Engineer: A tryptophan on one of the target's strands lies against the binder's first helix. The target is a glycoside hydrolase family 95-like protein from Paenibacillus aceris, possibly a single domain of it, and the design is a 94-residue minibinder.

Target: MPGAWASGFIKGLRARGGFLVDLAWEKGRLSEATIQASRDGICTVRSSWPIVVVLNEEEIACSNMGQLTSFNVQHGNIYQIIAR

Starting binder: SRRRARDEDDDVRLYLEAIAKGFARAARRALSSGRRSRRELRAAFAEAVLQVLREEAPDLDEEELEEILREYREALSRGGFAEQLDALRRELRQ

Computed backbone of the complex, before any changes:
């Protein structure tokens, strides 16, 4: 079992492309994230694990290519990223 | 009047897992090695995130890496992150 840090989070991480990101991790790995879009576009998340994207409690369509998952975003919407 | 963004920068890659791994690595190292100032923690966290990004996202060039780290350092300066580090330090040292 990994030693020290069982869980944690960071809020308000600004990412390129106008995204405001909250991250949570457990045992040194990403467990979930929230991404708020500040403009329309396409968001691509790189993850070594399959992920699901949720908007308003509903899974949305994503395109998958290797470790990349892409989905459409609209400004003002908040997307949850959940590892599977 | 809207800026064009969809075709030029719409495919922005978010390296959420690498950032989370870097945080965890830096925190484990910092907390197990004793007390550190917030400046030292920021430097250690930035270095750990950079290491993980180079390992897991080798397609990023140096300019992209520097932009990611700049945004990350800005987030570290917010009080909420400092409070979380203090809470974790308390949990692990007690």
């Amino acid at each position: 079992m990994p030693g020290a840090w069982a869980s944690g989070f960071i809020k308000g991480l600004r990412a390129r492309g106008g995204f405001l990101v909250d991250l949570a991790w457990e045992k040194g790995r990403l467990s979930e994230a929230t991404i708020q879009a500040s403009r329309d576009g396409i968001c691509t998340v790189r993850s070594s694990w399959p992920i699901v994207v949720v908007l308003n409690e509903e899974e949305i369509a994503c395109s998958n290519m290797g470790q990349l998952t892409s989905f459409n975003v609209q400004h003002g919407n908040i997307y949850q990223i959940i590892a599977r | 009047s809207r800026r064009r963004a969809r075709d030029e920068d719409d495919d922005v890659r978010l390296y959420l897992e690498a950032i989370a791994k870097g945080f965890a690595r830096a925190a484990r190292r910092a907390l197990s090695s004793g007390r550190r100032s917030r400046r030292e923690l920021r430097a250690a966290f930035a270095e750990a995130v950079l290491q993980v990004l180079r390992e897991e996202a080798p397609d990023l060039d140096e300019e992209e890496l520097e932009e990611i780290l700049r945004e990350y350092r800005e987030a570290l300066s917010r009080g909420g992150f400092a409070e979380q580090l203090d809470a974790l330090r308390r949990e692990l040292r007690q």

Analyst: Every structure and outcome here comes from prediction, with no measurement of binding behind it. Each variant swaps binder residues in the baseline, the best design so far, and only improvements are carried forward.

Engineer: What does p.Arg13Val do in the loop before helix 1?

Analyst: Predicted affinity increases, making this the baseline. The arginine sits near target Arg46, whereas valine rests against it and still touches target Thr44. Relief of charge repulsion is the likely reason.

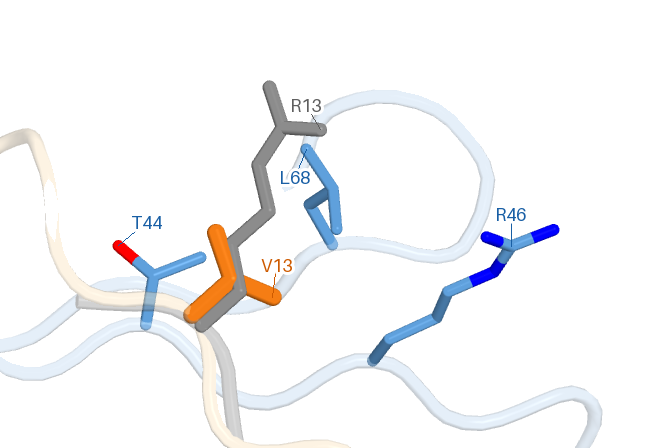
The p.Arg13Val swap, old side chain gray and new orange, with target Thr44, Arg46 and Leu68 in blue. Here and below, any dashes link polar atoms that lie close in one sampled model; the text counts only contacts that most of the models share.

Engineer: And p.Ala20Val with p.Gly80Asp?

Analyst: They are expected to help, and both stay. On helix 1, alanine reaches target Leu30, while valine adds Trp25 and Arg29, plausibly filling a nonpolar patch. The loop aspartate grazes target Phe9 and Lys11, and neither swap is isolated.

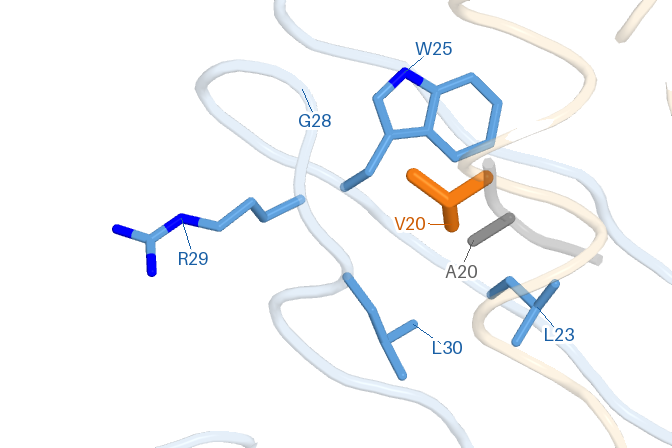
The p.Ala20Val swap beside target Trp25, Arg29 and Leu30.

Engineer: How about p.Asp11Glu, p.Gln84Pro and p.Ala87Arg?

Analyst: Predicted affinity decreases. Glutamate gains a hydrogen bond to target Thr44, and arginine meets target Ala4 and Trp5. Proline, however, loses glutamine's hydrogen bond to the target Phe9 backbone and may disturb helix 4.

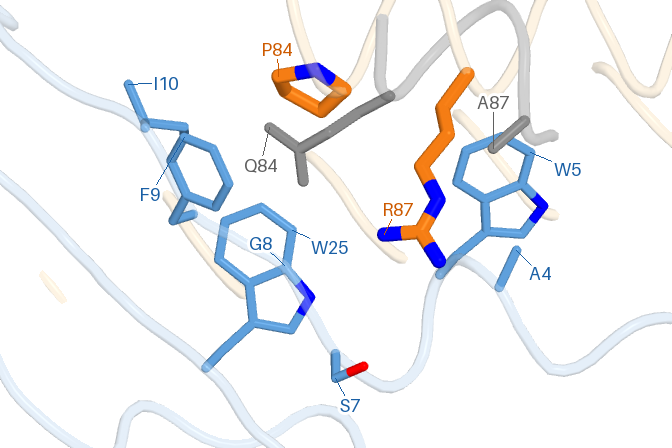
The p.Gln84Pro and p.Ala87Arg swaps near target Ala4, Trp5, Phe9 and Trp25.

Engineer: What if p.Asp11Glu comes with p.Glu83His?

Analyst: That variant is inferior by the score. Glutamate again bonds to target Thr44 and histidine reaches target Phe9, but binder Leu14 and Ala75 lose target Phe19 and Ile10 respectively, perhaps outweighing the gains.

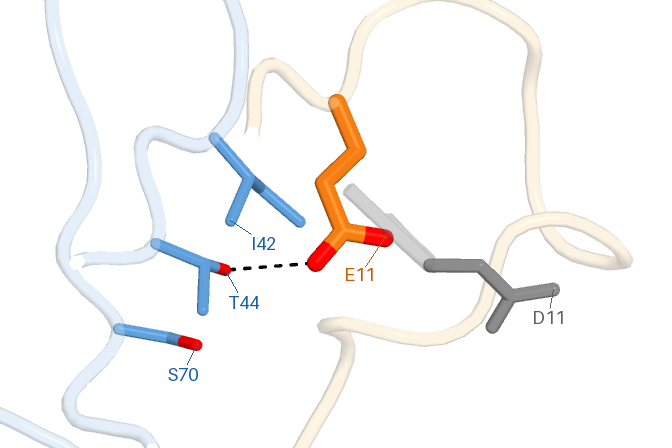
The p.Asp11Glu swap near target Ile42 and Thr44, with the old binder overlaid on the new pose.

Engineer: What about p.Leu14Val, p.Leu16Ala and p.Phe45Tyr?

Analyst: Predicted affinity decreases sharply, and the binder shifts. Loop position 14 loses its backbone hydrogen bonds to target Thr44 and Arg46, position 16 loses target Val21 and Val45, and position 45 leaves target Trp5. Shortening both leucines probably loosens the nonpolar fit.

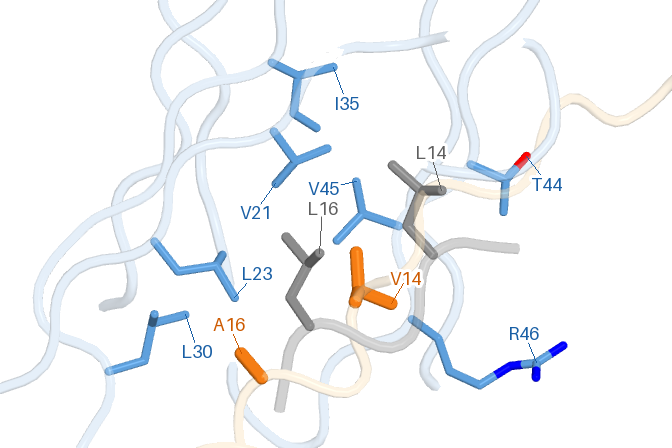
The p.Leu14Val and p.Leu16Ala swaps among target Val21, Leu23 and Val45.

Engineer: And p.Ala48Gly, p.Phe81Thr and p.Gln84Pro?

Analyst: They are expected to hurt. Loop position 81 trades target Trp5 for Ile10, and proline again forfeits the bond to target Phe9. Glycine makes no lasting contact but could weaken helix 2.

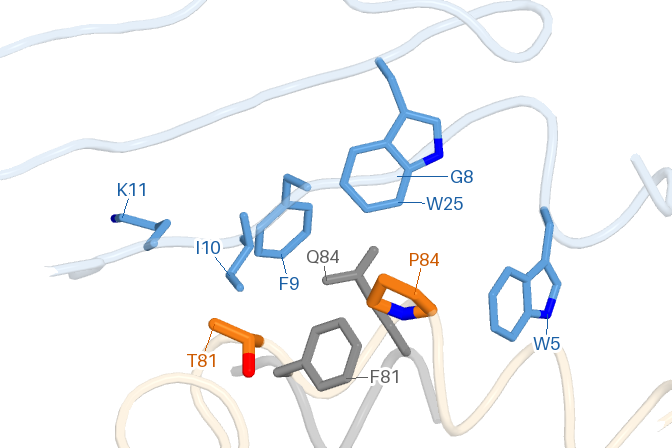
The p.Gln84Pro and p.Phe81Thr swaps near target Trp5, Phe9 and Ile10.

Engineer: How do p.Val13Leu and p.Val20Ser fare?

Analyst: They are far inferior by the score. Leucine keeps target Thr44, but serine only brushes target Trp25 and Leu30, and the pose moves. A small polar group seems poorly suited to that greasy surface.

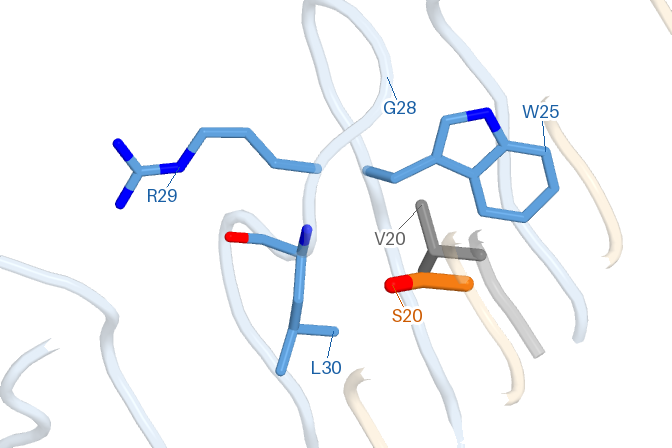
The p.Val20Ser swap facing target Trp25 and Leu30.

Engineer: What comes of p.Leu16Lys, p.Ala57Gln and p.Ala87Gly?

Analyst: Predicted affinity decreases greatly. The binder cannot be placed reliably, so its new contacts are unknown. The leucine lies against target Val21, Leu23 and Val45, where burying a charge would presumably be costly.

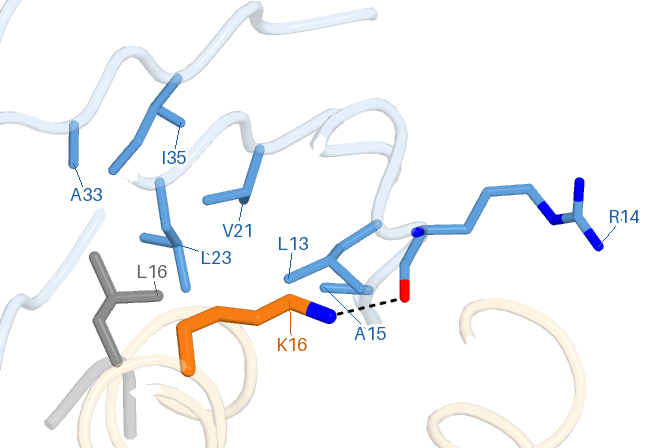
The p.Leu16Lys swap with target Val21, Leu23 and Ile35.

Engineer: And p.Val20Pro, p.Glu71Ser and p.Leu85Phe?

Analyst: They are expected to hurt badly. Proline keeps target Trp25, loses Arg29 and Leu30, and may distort helix 1, since it lacks a backbone amide hydrogen. Serine's bond to the target Arg14 backbone and phenylalanine's contact with target Trp5 apparently cannot compensate.

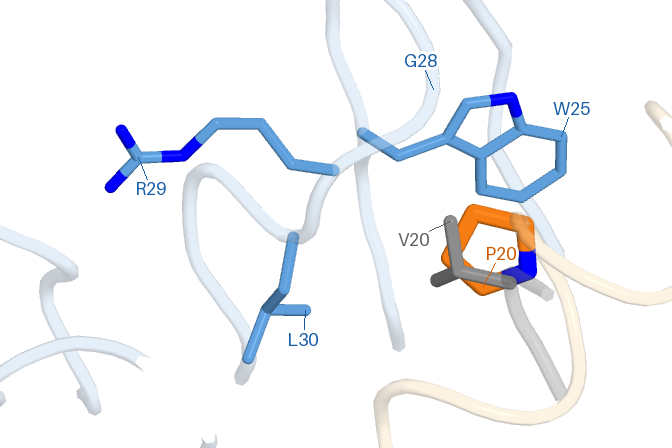
The p.Val20Pro swap beside target Trp25, Arg29 and Leu30.

Engineer: What about p.Ala75Leu with p.Leu88Phe?

Analyst: Predicted affinity decreases. On helix 3, position 75 keeps target Leu13 but loses Ile10. On helix 4, position 88 keeps target Trp5 but loses Pro2. The extra bulk may fit less snugly.

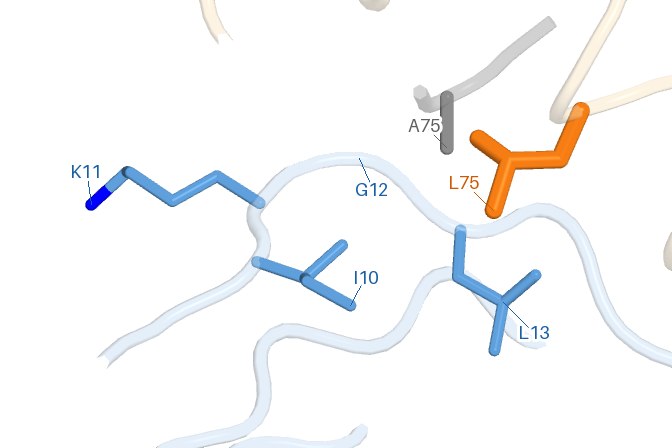
The p.Ala75Leu swap near target Ile10 and Leu13.

Engineer: And p.Ala75Gly, p.Gly79Ala and p.Glu83His?

Analyst: This variant is superior by the score and becomes the baseline. Glycine largely withdraws from target Leu13, while the new loop alanine settles against it, perhaps a better placement for a methyl group. Histidine has no stable partner, and individual contributions are unresolved.

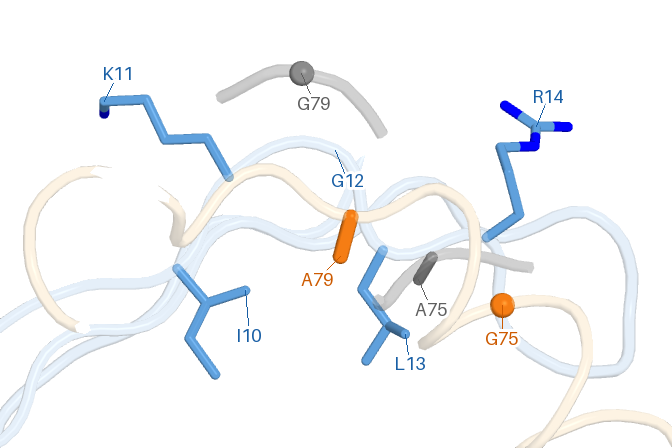
The p.Ala75Gly and p.Gly79Ala swaps around target Leu13 and Arg14, with the old binder overlaid on the new pose.

Engineer: How about p.Asp11Glu, p.Arg42Leu and p.Gln84Pro?

Analyst: Predicted affinity decreases steeply. In this baseline, the glutamine touches target Trp5 and Trp25 and bonds to the Phe9 backbone. Proline merely rests on target Phe9 and Ile10. Contacts at the other swapped positions are unchanged, making proline the main suspect.

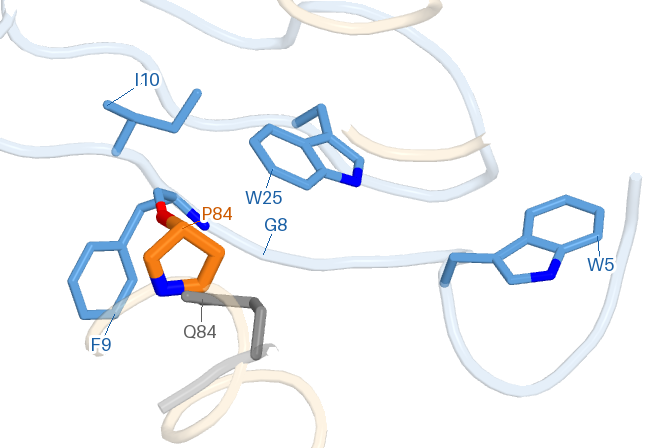
The p.Gln84Pro swap among target Trp5, Phe9, Ile10 and Trp25.

Engineer: What do p.Arg39Glu, p.Leu60Glu and p.Ala87Arg do?

Analyst: They are expected to help, and all join the baseline. Arginine lies against target Ala4, which alanine hardly reaches, and binder Phe23 regains target Trp25. Neither glutamate contacts the target steadily, though either could contribute indirectly.

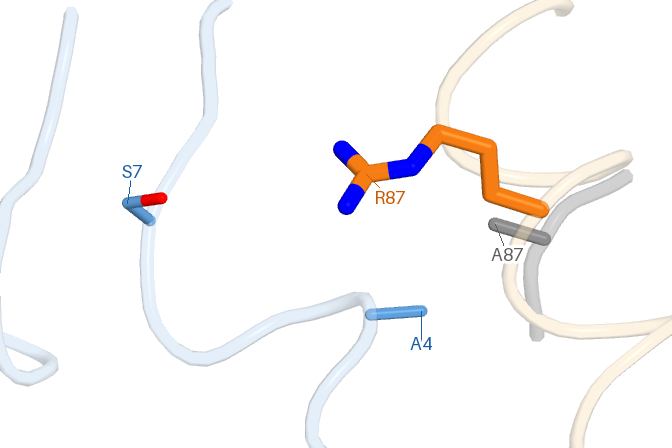
The p.Ala87Arg swap beside target Ala4 and Ser7.

Engineer: And p.Phe45Tyr with p.Glu56Met, both on helix 2?

Analyst: The pair is inferior by the score. Methionine's backbone bonds to target Arg46, but tyrosine loses target Trp5, and binder Leu16 moves from target Val21 and Leu23 to Val45. The lost packing may matter more than the bond.

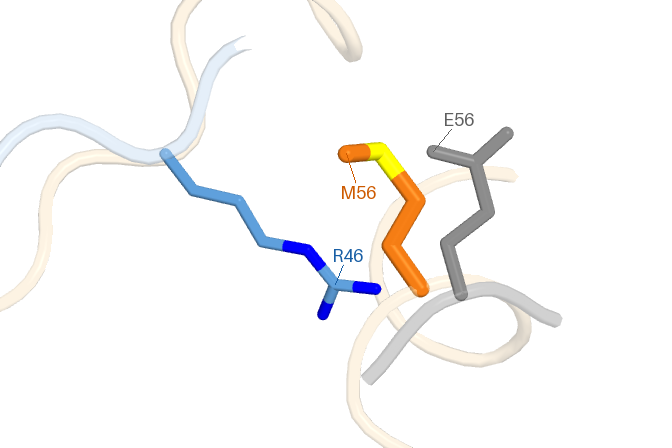
The p.Glu56Met swap next to target Arg46.

Engineer: What about p.Ala5Arg alone?

Analyst: Predicted affinity is essentially unchanged, so the baseline stands. Neither side chain at this loop position engages the target consistently.

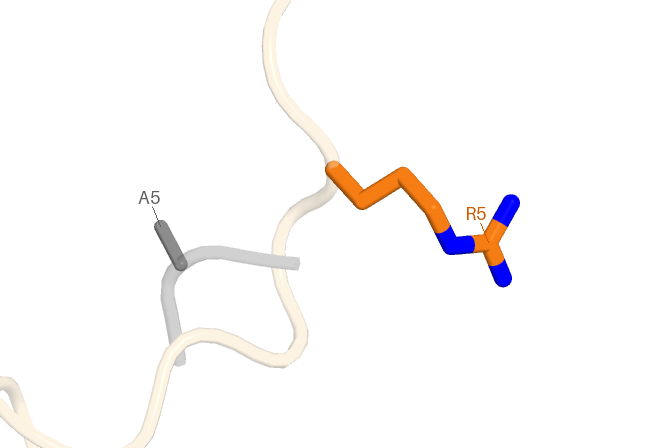
The p.Ala5Arg swap, with the old binder overlaid on the new pose and no target residue near enough to draw.

Engineer: How do p.Glu17Gln, p.Val20Thr and p.Gln84Asn fare?

Analyst: They are expected to hurt severely, and the pose changes. Position 17 keeps its hydrogen bonds to target Ser48. Threonine loses target Arg29 and brings a hydroxyl to a nonpolar patch, while asparagine trades target Ala4, Trp5, Gly8 and Trp25 for Ile10. Either loss could contribute.

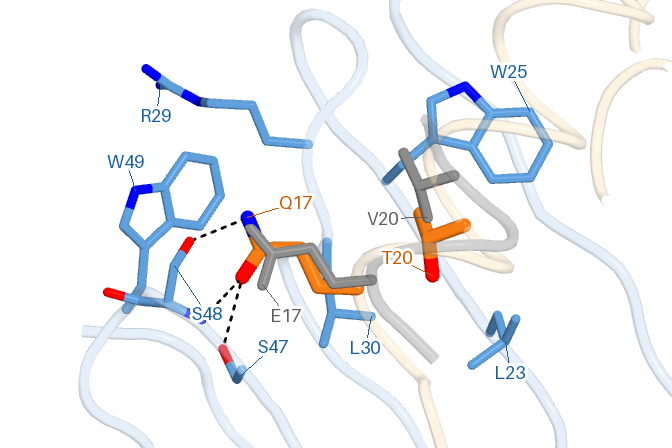
The p.Glu17Gln and p.Val20Thr swaps near target Trp25, Leu30 and Ser48.

Engineer: And p.Glu8Gln, p.Leu31Lys and p.Phe45Trp?

Analyst: Predicted affinity decreases. Position 8 stays off the interface, and lysine preserves leucine's contact with target Pro2. Tryptophan, like tyrosine, loses target Trp5, suggesting that phenylalanine fits better than either larger aromatic.

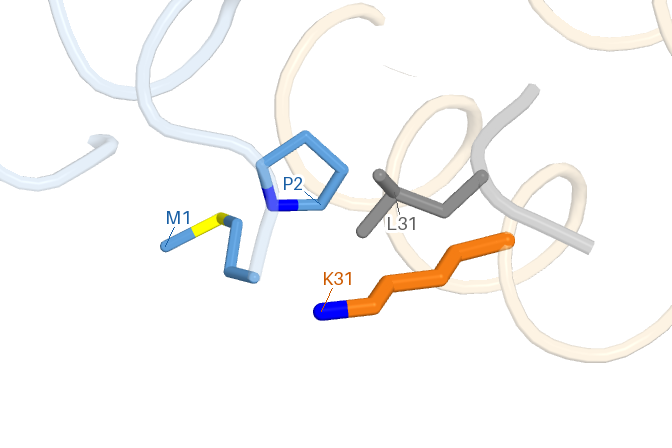
The p.Leu31Lys swap beside target Met1 and Pro2.

Engineer: What does p.Val13Glu do?

Analyst: It is about level by the score and is not kept. Glutamate retains target Thr44 and forms a salt bridge with Arg46, but binder Leu14 loses its backbone bond to that arginine. The effects may cancel.

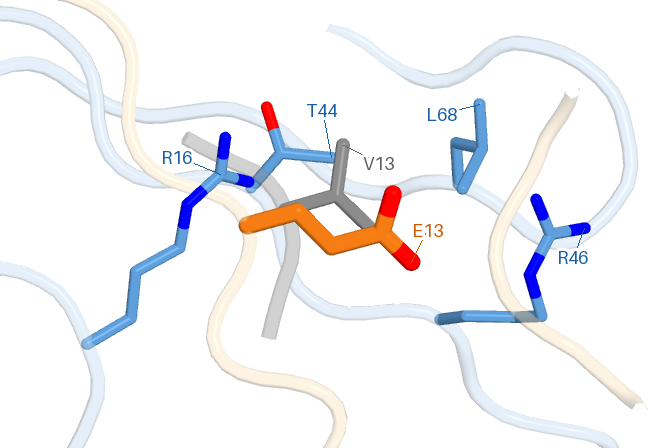
The p.Val13Glu swap near target Thr44 and Arg46.

Engineer: How about p.Val20Ile, p.Gly75Ala and p.Phe81Thr?

Analyst: They are expected to hurt. Isoleucine trades target Arg29 for Leu23 and Gly28, alanine meets target Leu13 and Arg14, and threonine keeps target Ile10. Those contacts don't explain the decline, though binder Phe23 and Phe45 lose target Ile10 and Trp5 respectively.

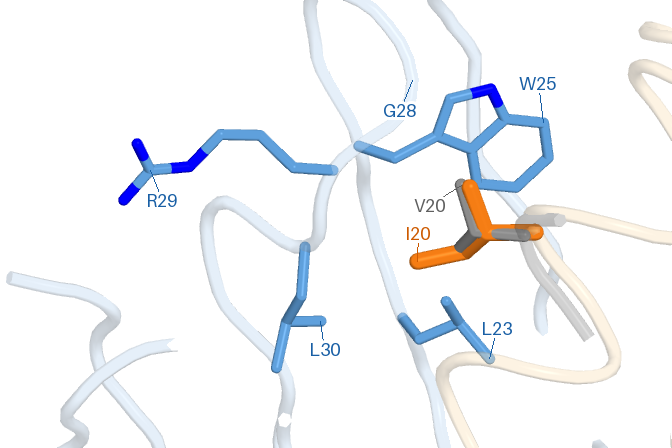
The p.Val20Ile swap among target Leu23, Trp25, Gly28 and Leu30.

Engineer: Which design is best overall?

Analyst: The one carrying p.Arg13Val, p.Ala20Val, p.Arg39Glu, p.Leu60Glu, p.Ala75Gly, p.Gly79Ala, p.Gly80Asp, p.Glu83His and p.Ala87Arg. It is far superior to the start by the score, with a confidently predicted interface.

Final binder: SRRRARDEDDDVVLYLEAIVKGFARAARRALSSGRRSREELRAAFAEAVLQVLREEAPDEDEEELEEILREYREGLSRADFAHQLDRLRRELRQ

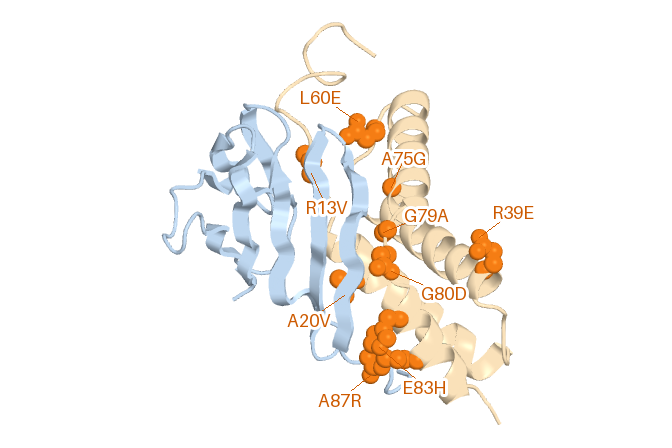
The final complex, target pale blue and binder pale orange, with side chains that differ from the start as orange spheres.

Engineer: So what does this target want from a binder?

Analyst: The predictions favor a loop whose backbone pairs with the target strand at Thr44 and Arg46, through binder Val12 and Leu14. Between those two, valine beats arginine, and glutamate adds nothing further.

Other preferences are less certain because the swaps come in groups. On helix 1, the predictions favor nonpolar side chains: Leu16 against target Val21 and Leu23, and Val20 against target Trp25 and Leu30. They also favor binder Phe45 on target Trp5, small residues at binder positions 75 and 79 near target Leu13, and binder Gln84, which reaches both target Trp5 and Trp25 while hydrogen bonding to the target backbone.

They argue against shortening binder Leu14 or Leu16, placing a charge at 16, putting polar residues at 20, enlarging the aromatic at 45, and introducing proline at helical positions 20 and 84.